Researcher: The target is an ArsR family transcriptional regulator from Phaeodactylibacter.

Target sequence: MHTWNTIKAVNTNKLDQAIDILETLQQPRSARILKYLKEHERGALLDLALCLRMATEELEQQLELLCQSRVISRHDDVYGCYYTLNAVRLKYAGKVARGLAAFYRE

Starting minibinder: QSKVEKYLEILDQAFVNLLDGNGNTPASKKIVEYFKEFKELNEEFIEAEEKGDEEKAEKVKKEMKEVFEKIMEEAKKLLAQ

A model of the two together, with the target as the first chain:
């Protein structure tokens, strides 16, 4: 019956996503960007570069990595581009980690 | 169940700590390595269960529990920083 195979596929995909998120969080400058976005709710590239004292090229590269892992989201409006934290994605990694504790009970 | 609840609290706090700038530490790197090891063992566990190889499934399950305990050990180190 399909239920057994569906459960296994979801668990494998969840582990892959959690690993991807955690690897992204290990990047040296990710913490500084995440802290800024946590404190200011959003950040445009130039504001982030000035506040964090990072070259814009270096910052753009790190922002792209964070977007690829969906830890942050890029938004466009009439005044330009800005970024926000993706709290749902960050909670997903924690949810996967909590699932490992359930497996330990067995 | 009390032991599991303690683990869940530690994991919740460790993940908050990662957002506060502790993602580039030896402990966080080891956590990722152990997640990868857990993933590989999980695939072996699923294969053993599908084949009905109960002896291997139980052995792999014990290894997965050991890897989870290593993850918890590193999470505690992360919180101590």

Modeller: All structures and effects here are computed predictions, and none has been confirmed by experiment.

Researcher: In the binder's first helix, D12 forms a salt bridge with target R98. What does D12S do?

Modeller: It is expected to help, and this mutant becomes the current lead. Serine gives up the bridge and only grazes target A97, while binder L8 gains A97 and F15 gains target V96. A smaller residue may let the helix settle differently.

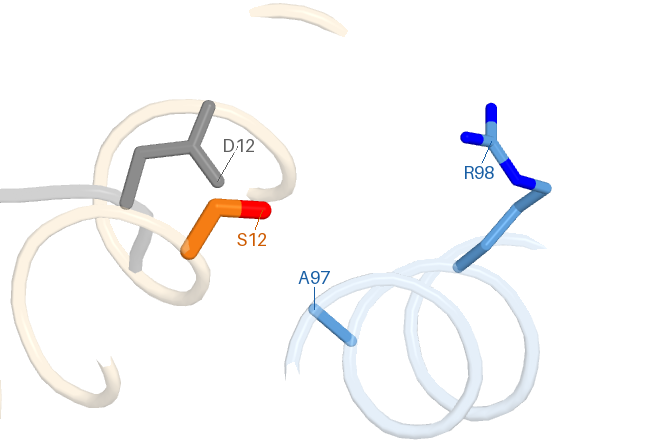
D12S near target A97 and R98, with the old side chain gray, the new one orange and target residues blue. Only one of the repeated predictions is pictured each time, with dashes for its possible hydrogen bonds; only those that persist from model to model count as bonds in the text.

Researcher: Binder L18, on the same helix, brushes target L22, L25 and L34. What about L18M?

Modeller: That is expected to hurt badly. Methionine rests against L22, but binder F15, V16 and L19 lose target V96, L90 and V71, respectively. Those neighboring losses may explain it.

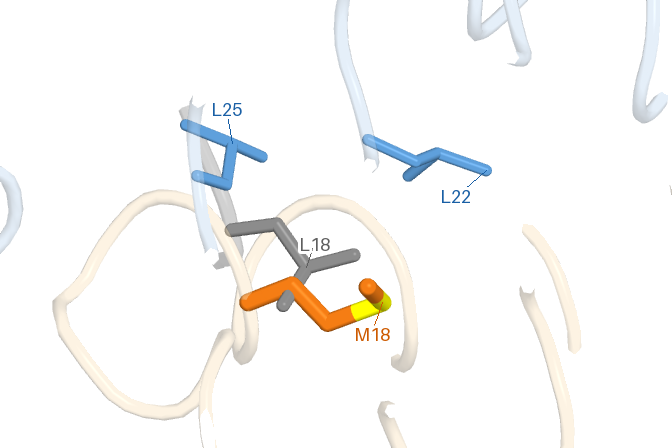
L18M with target L22 and L25.

Researcher: And L18F, replacing that same lightly touching leucine?

Modeller: It should hurt a lot too. The ring reaches target L22, L25 and Q26, yet the same neighboring contacts vanish. Local gains apparently need not improve the whole fit.

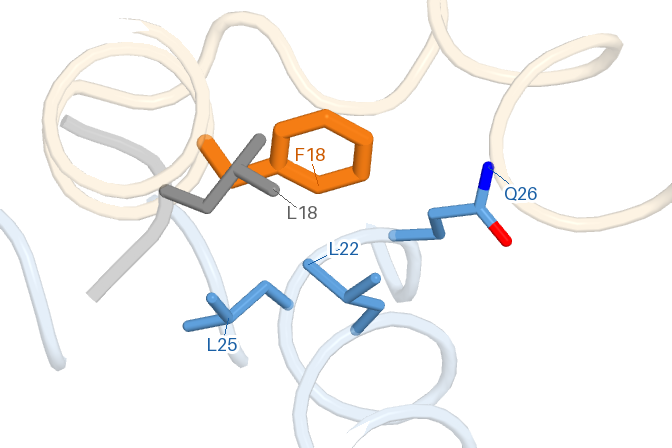
L18F with target L22, L25 and Q26.

Researcher: In the binder's third helix, K65 lies against target Y104, and F68 against L100 and Y104. How does K65L/F68D fare?

Modeller: The pair is expected to hurt severely. Leucine keeps Y104, but aspartate hardly reaches either partner. A charge probably suits this hydrophobic patch poorly, though the swaps aren't separated.

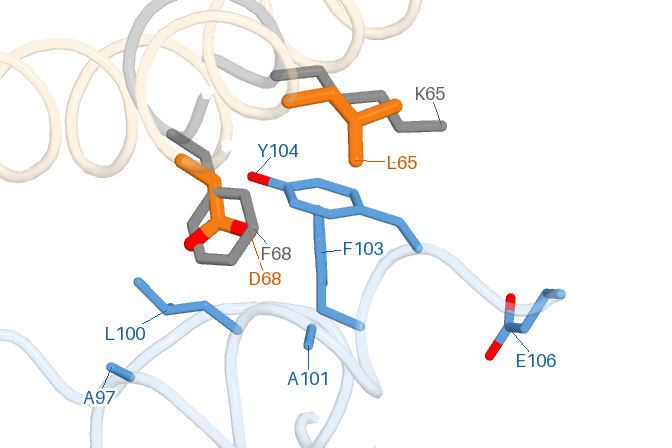
K65L/F68D near target L100, F103 and Y104.

Researcher: What about M64Y/F68Y? Binder M64 touches target F103, beside F68's patch.

Modeller: Expect it to hurt considerably. Both tyrosines keep the old partners, and Y68 adds target A101, while first-helix contacts rearrange. The contacts offer no clear cause.

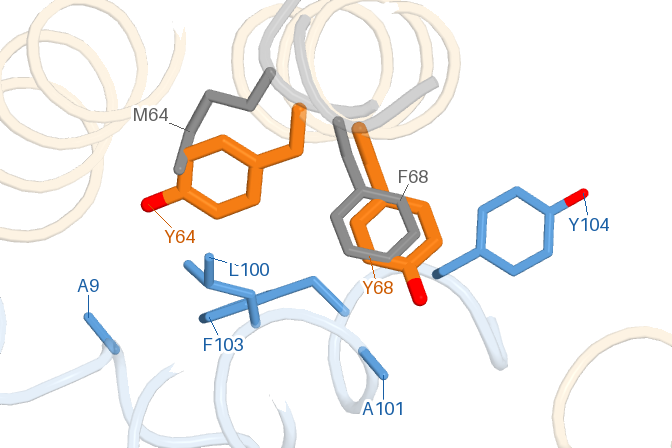
M64Y/F68Y near target L100, A101, F103 and Y104.

Researcher: Binder N24, in a loop, sits against target P28. What happens with N24D?

Modeller: This swap is expected to help and joins D12S in the current lead. The similarly shaped aspartate still touches P28 and gains no partner, so the contacts leave the benefit unexplained.

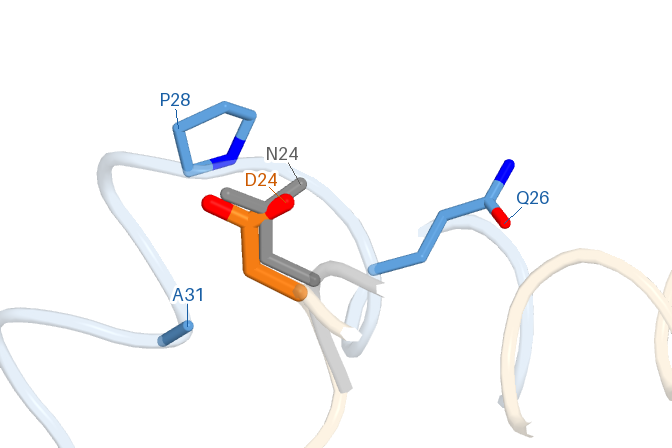
N24D near target Q26, P28 and A31.

Researcher: Binder S12 skims target A93, G94 and A97, while F15 nestles against L22, A93, V96 and A97. What of S12V/F15R?

Modeller: Together they should hurt greatly. The binder shifts position, with V12 on target A93 and R15 over at L25 and Q26. Arginine may be unable to settle into the ring's nonpolar site, although valine could contribute.

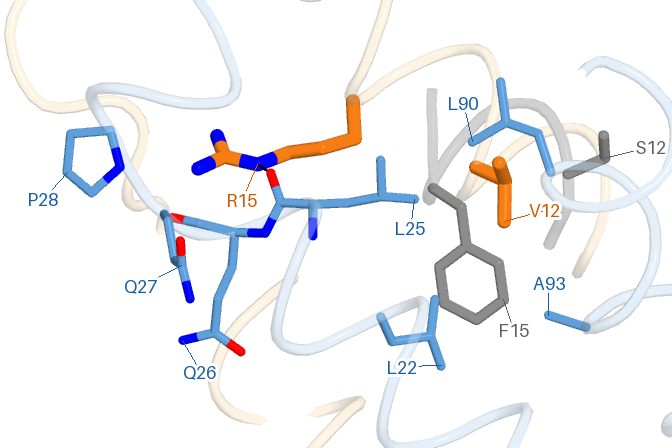
S12V/F15R near target L25, Q26 and A93, with the old binder laid onto the new pose.

Researcher: Binder N22, in the loop, just reaches target K35. Does N22Q matter?

Modeller: Little change is expected, so the current lead stays. Glutamine finds no lasting partner, suggesting that contact contributes little.

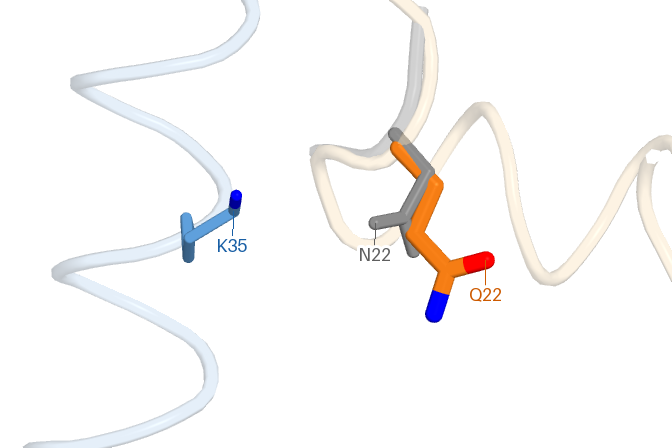
N22Q with target K35.

Researcher: In the binder's second helix, F38 touches target V10, L15 and F103. K39 touches L15 and I19 and pairs with D16. And F38M/K39L?

Modeller: It is expected to hurt substantially. M38 keeps only L15, and L39 retains its neighbors without the salt bridge. Losing either the ring's coverage or the charge pair could be responsible.

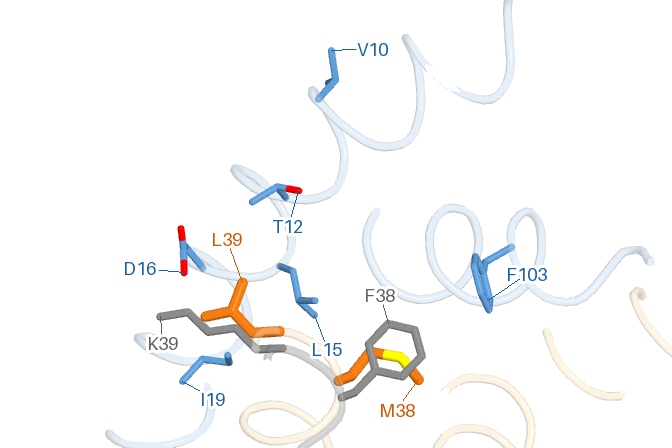
F38M/K39L near target V10, L15, D16, I19 and F103.

Researcher: Binder Y7 rests on target Y104, and second-helix F45 on target A9. What does Y7W/F45Y do?

Modeller: The prediction is that it hurts. Both rings keep their partners, but binder K3 and V4 lose target Y104 and A101. Extra bulk may displace the first helix's tip.

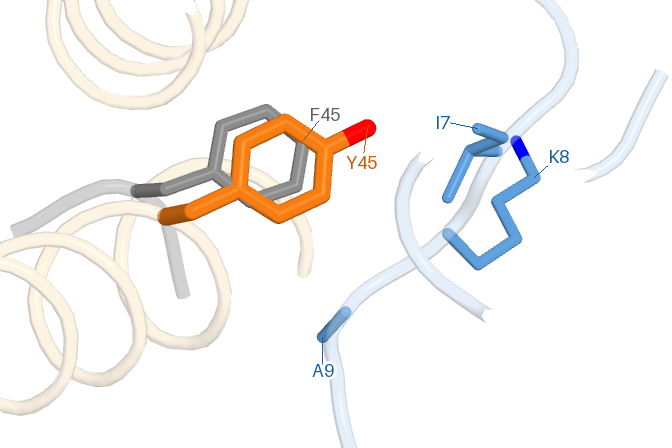
F45Y near target I7, K8 and A9.

Researcher: Back in the loop, binder D24 touches target P28. How about D24L?

Modeller: That should hurt sharply. Leucine lies against target Q26 instead. This loop position may prefer a small polar side chain.

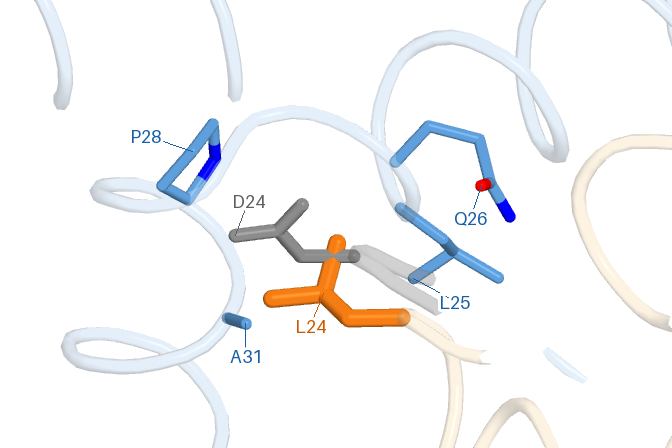
D24L near target Q26, P28 and A31.

Researcher: Binder S2 has no lasting target contact, and loop residue G23 grazes target L25, Q26 and A31. What about S2K/G23S?

Modeller: It is expected to hurt. K2 stays unengaged, while S23 hydrogen bonds to L25's backbone and, through its own backbone, to Q26. Losing glycine's flexibility might outweigh those bonds, but neither swap is isolated.

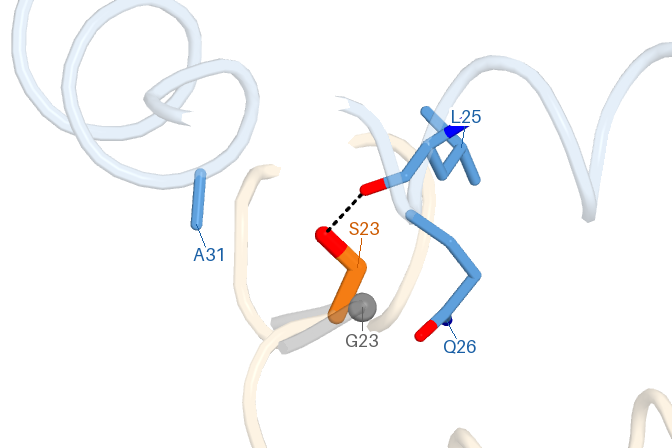
G23S with target L25, Q26 and A31.

Researcher: Binder L8 contacts target A97 and R98, and L18 still brushes L22, L25 and L34. How does L8I/L18M fare?

Modeller: This mutant is expected to help, and both swaps enter the current lead. I8 adds target A101, M18 rests on L22, and binder D24 moves from target P28 to A31. Since L18M alone hurt before N24D was present, its effect may depend on context. Isoleucine can't be credited separately.

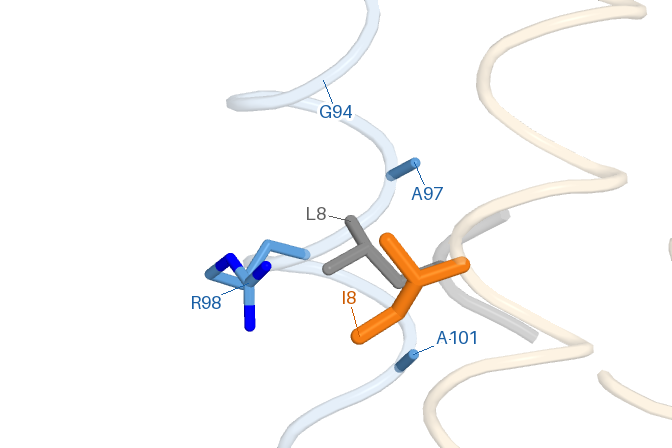
L8I with target A97, R98 and A101.

Researcher: With binder D24 now against target A31, what does D24T do?

Modeller: It should make little difference, and aspartate stays. Threonine touches target Q26, as leucine did, so being small and polar may matter more here than charge.

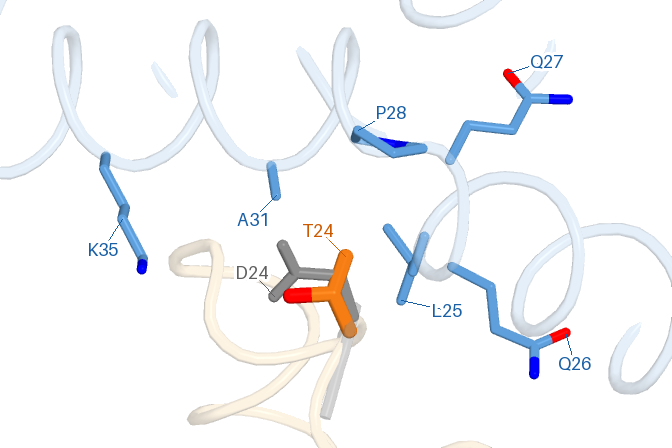
D24T near target Q26 and A31.

Researcher: On the binder's second helix, S28 skims target Q26 and I46 touches A9. And S28Y/I46Y?

Modeller: The pair is expected to hurt heavily. Y28 still only skims Q26. Y46 reaches target W4 and K8, hydrogen bonding to K8's backbone, but binder F38 and N42 lose target V10. The added bulk may disturb that stretch.

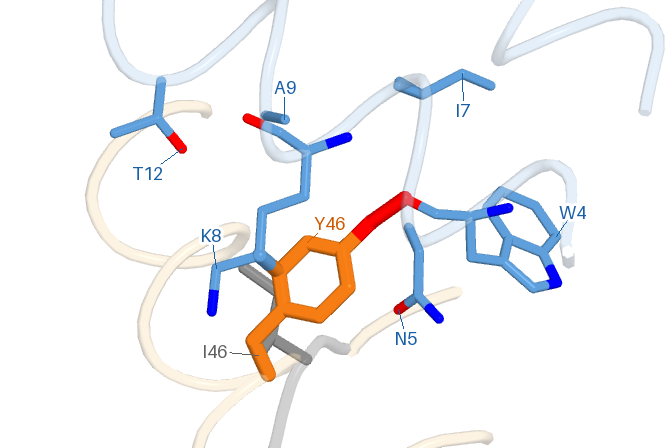
I46Y near target W4, K8 and A9.

Researcher: Binder F38 now touches target V10, L15, L100 and F103, and K65 touches F103 and Y104. What about F38Y/K65R?

Modeller: Expect it to hurt. Y38 hydrogen bonds to L100's backbone but loses V10, while R65 gains a backbone hydrogen bond to Y104 and loses F103. The new bonds may not repay the lost packing.

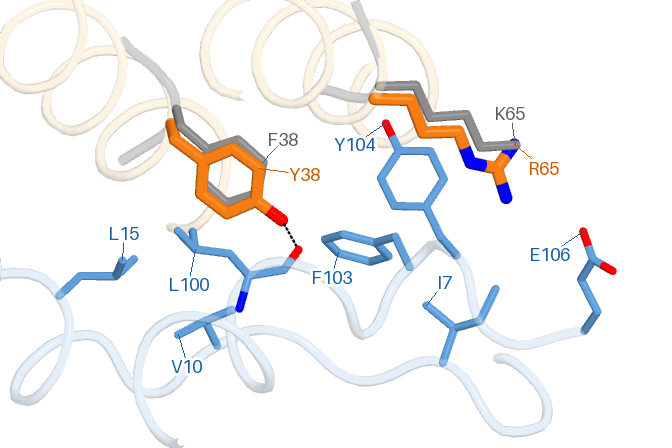
F38Y/K65R near target V10, L100, F103 and Y104.

Researcher: What does N22D do to the binder's faint contact with target K35?

Modeller: No real change is expected, and asparagine stays. Despite its opposite charge, aspartate remains at the fringe of K35, forming no salt bridge.

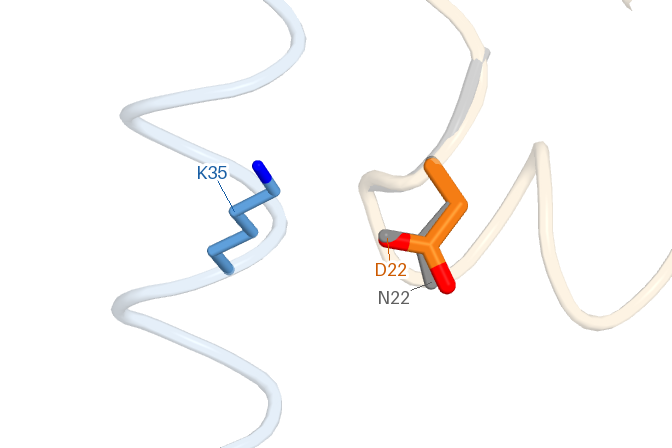
N22D with target K35.

Researcher: Binder K29, in the second helix, grazes target Q26. What of K29Q?

Modeller: It should be roughly neutral and isn't kept. Glutamine grazes Q26 too, so the charge seems unimportant.

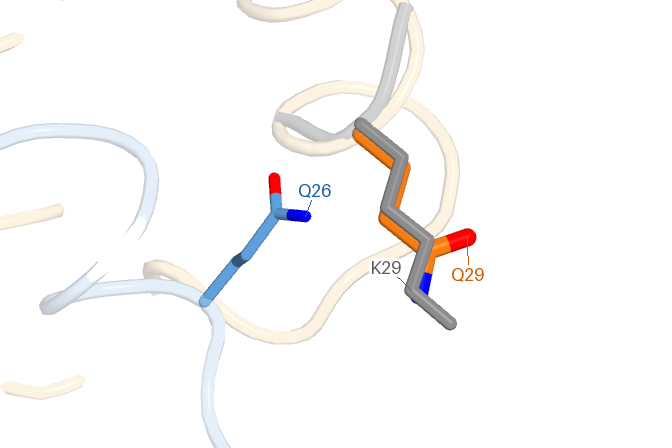
K29Q with target Q26.

Researcher: Binder F15 sits against target A93, V96 and A97. How does F15H fare?

Modeller: It is expected to hurt. Histidine keeps A93 and V96 and picks up target L22, but loses A97. A smaller, more polar ring probably suits this hydrophobic surface less well.

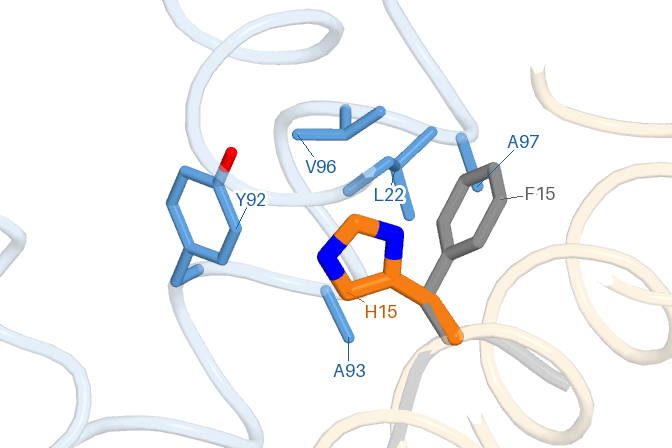
F15H near target L22, A93, V96 and A97.

Researcher: Which design comes out best overall?

Modeller: The one carrying L8I/D12S/L18M/N24D, which is predicted to be far better than the start and has a confidently modelled interface.

Final sequence: QSKVEKYIEILSQAFVNMLDGNGDTPASKKIVEYFKEFKELNEEFIEAEEKGDEEKAEKVKKEMKEVFEKIMEEAKKLLAQ

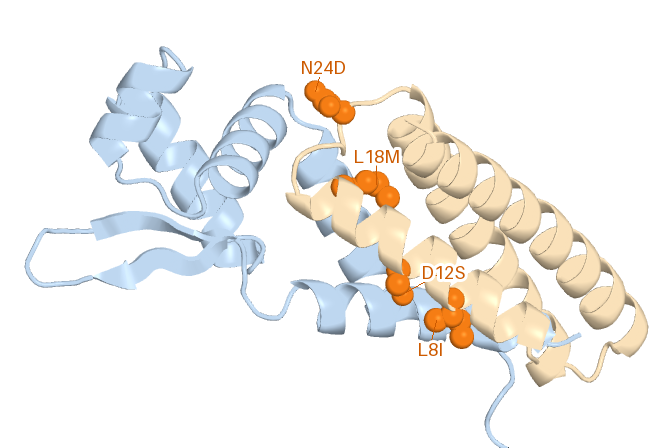
The whole final complex, with the target pale blue, the binder pale orange and side chains that differ from the start as orange spheres.

Researcher: What does this target want from a binder?

Modeller: The predictions favor broad hydrophobic packing. Binder I8, L11 and F15 cover the target helix around A97, while M18, V32 and F35 meet target L22. Binder F38, M64 and F68 gather around target L100, F103 and Y104. Phenylalanine looks preferable at binder 15, 38 and 68, though the last two changed only in double mutants.

Charge pairs accompany that core in the model: binder E5 with target R98, D20 with K38 and R89, K36 with E23, and K39 with D16. At binder 12, however, serine is favored over a bridging aspartate. Position 24 appears to want a small polar residue, while 22 and 29 tolerate the polar swaps tried.

The predictions argue against putting charged or polar groups on the hydrophobic patches, and against adding bulk or hydrogen bonds at the expense of existing packing.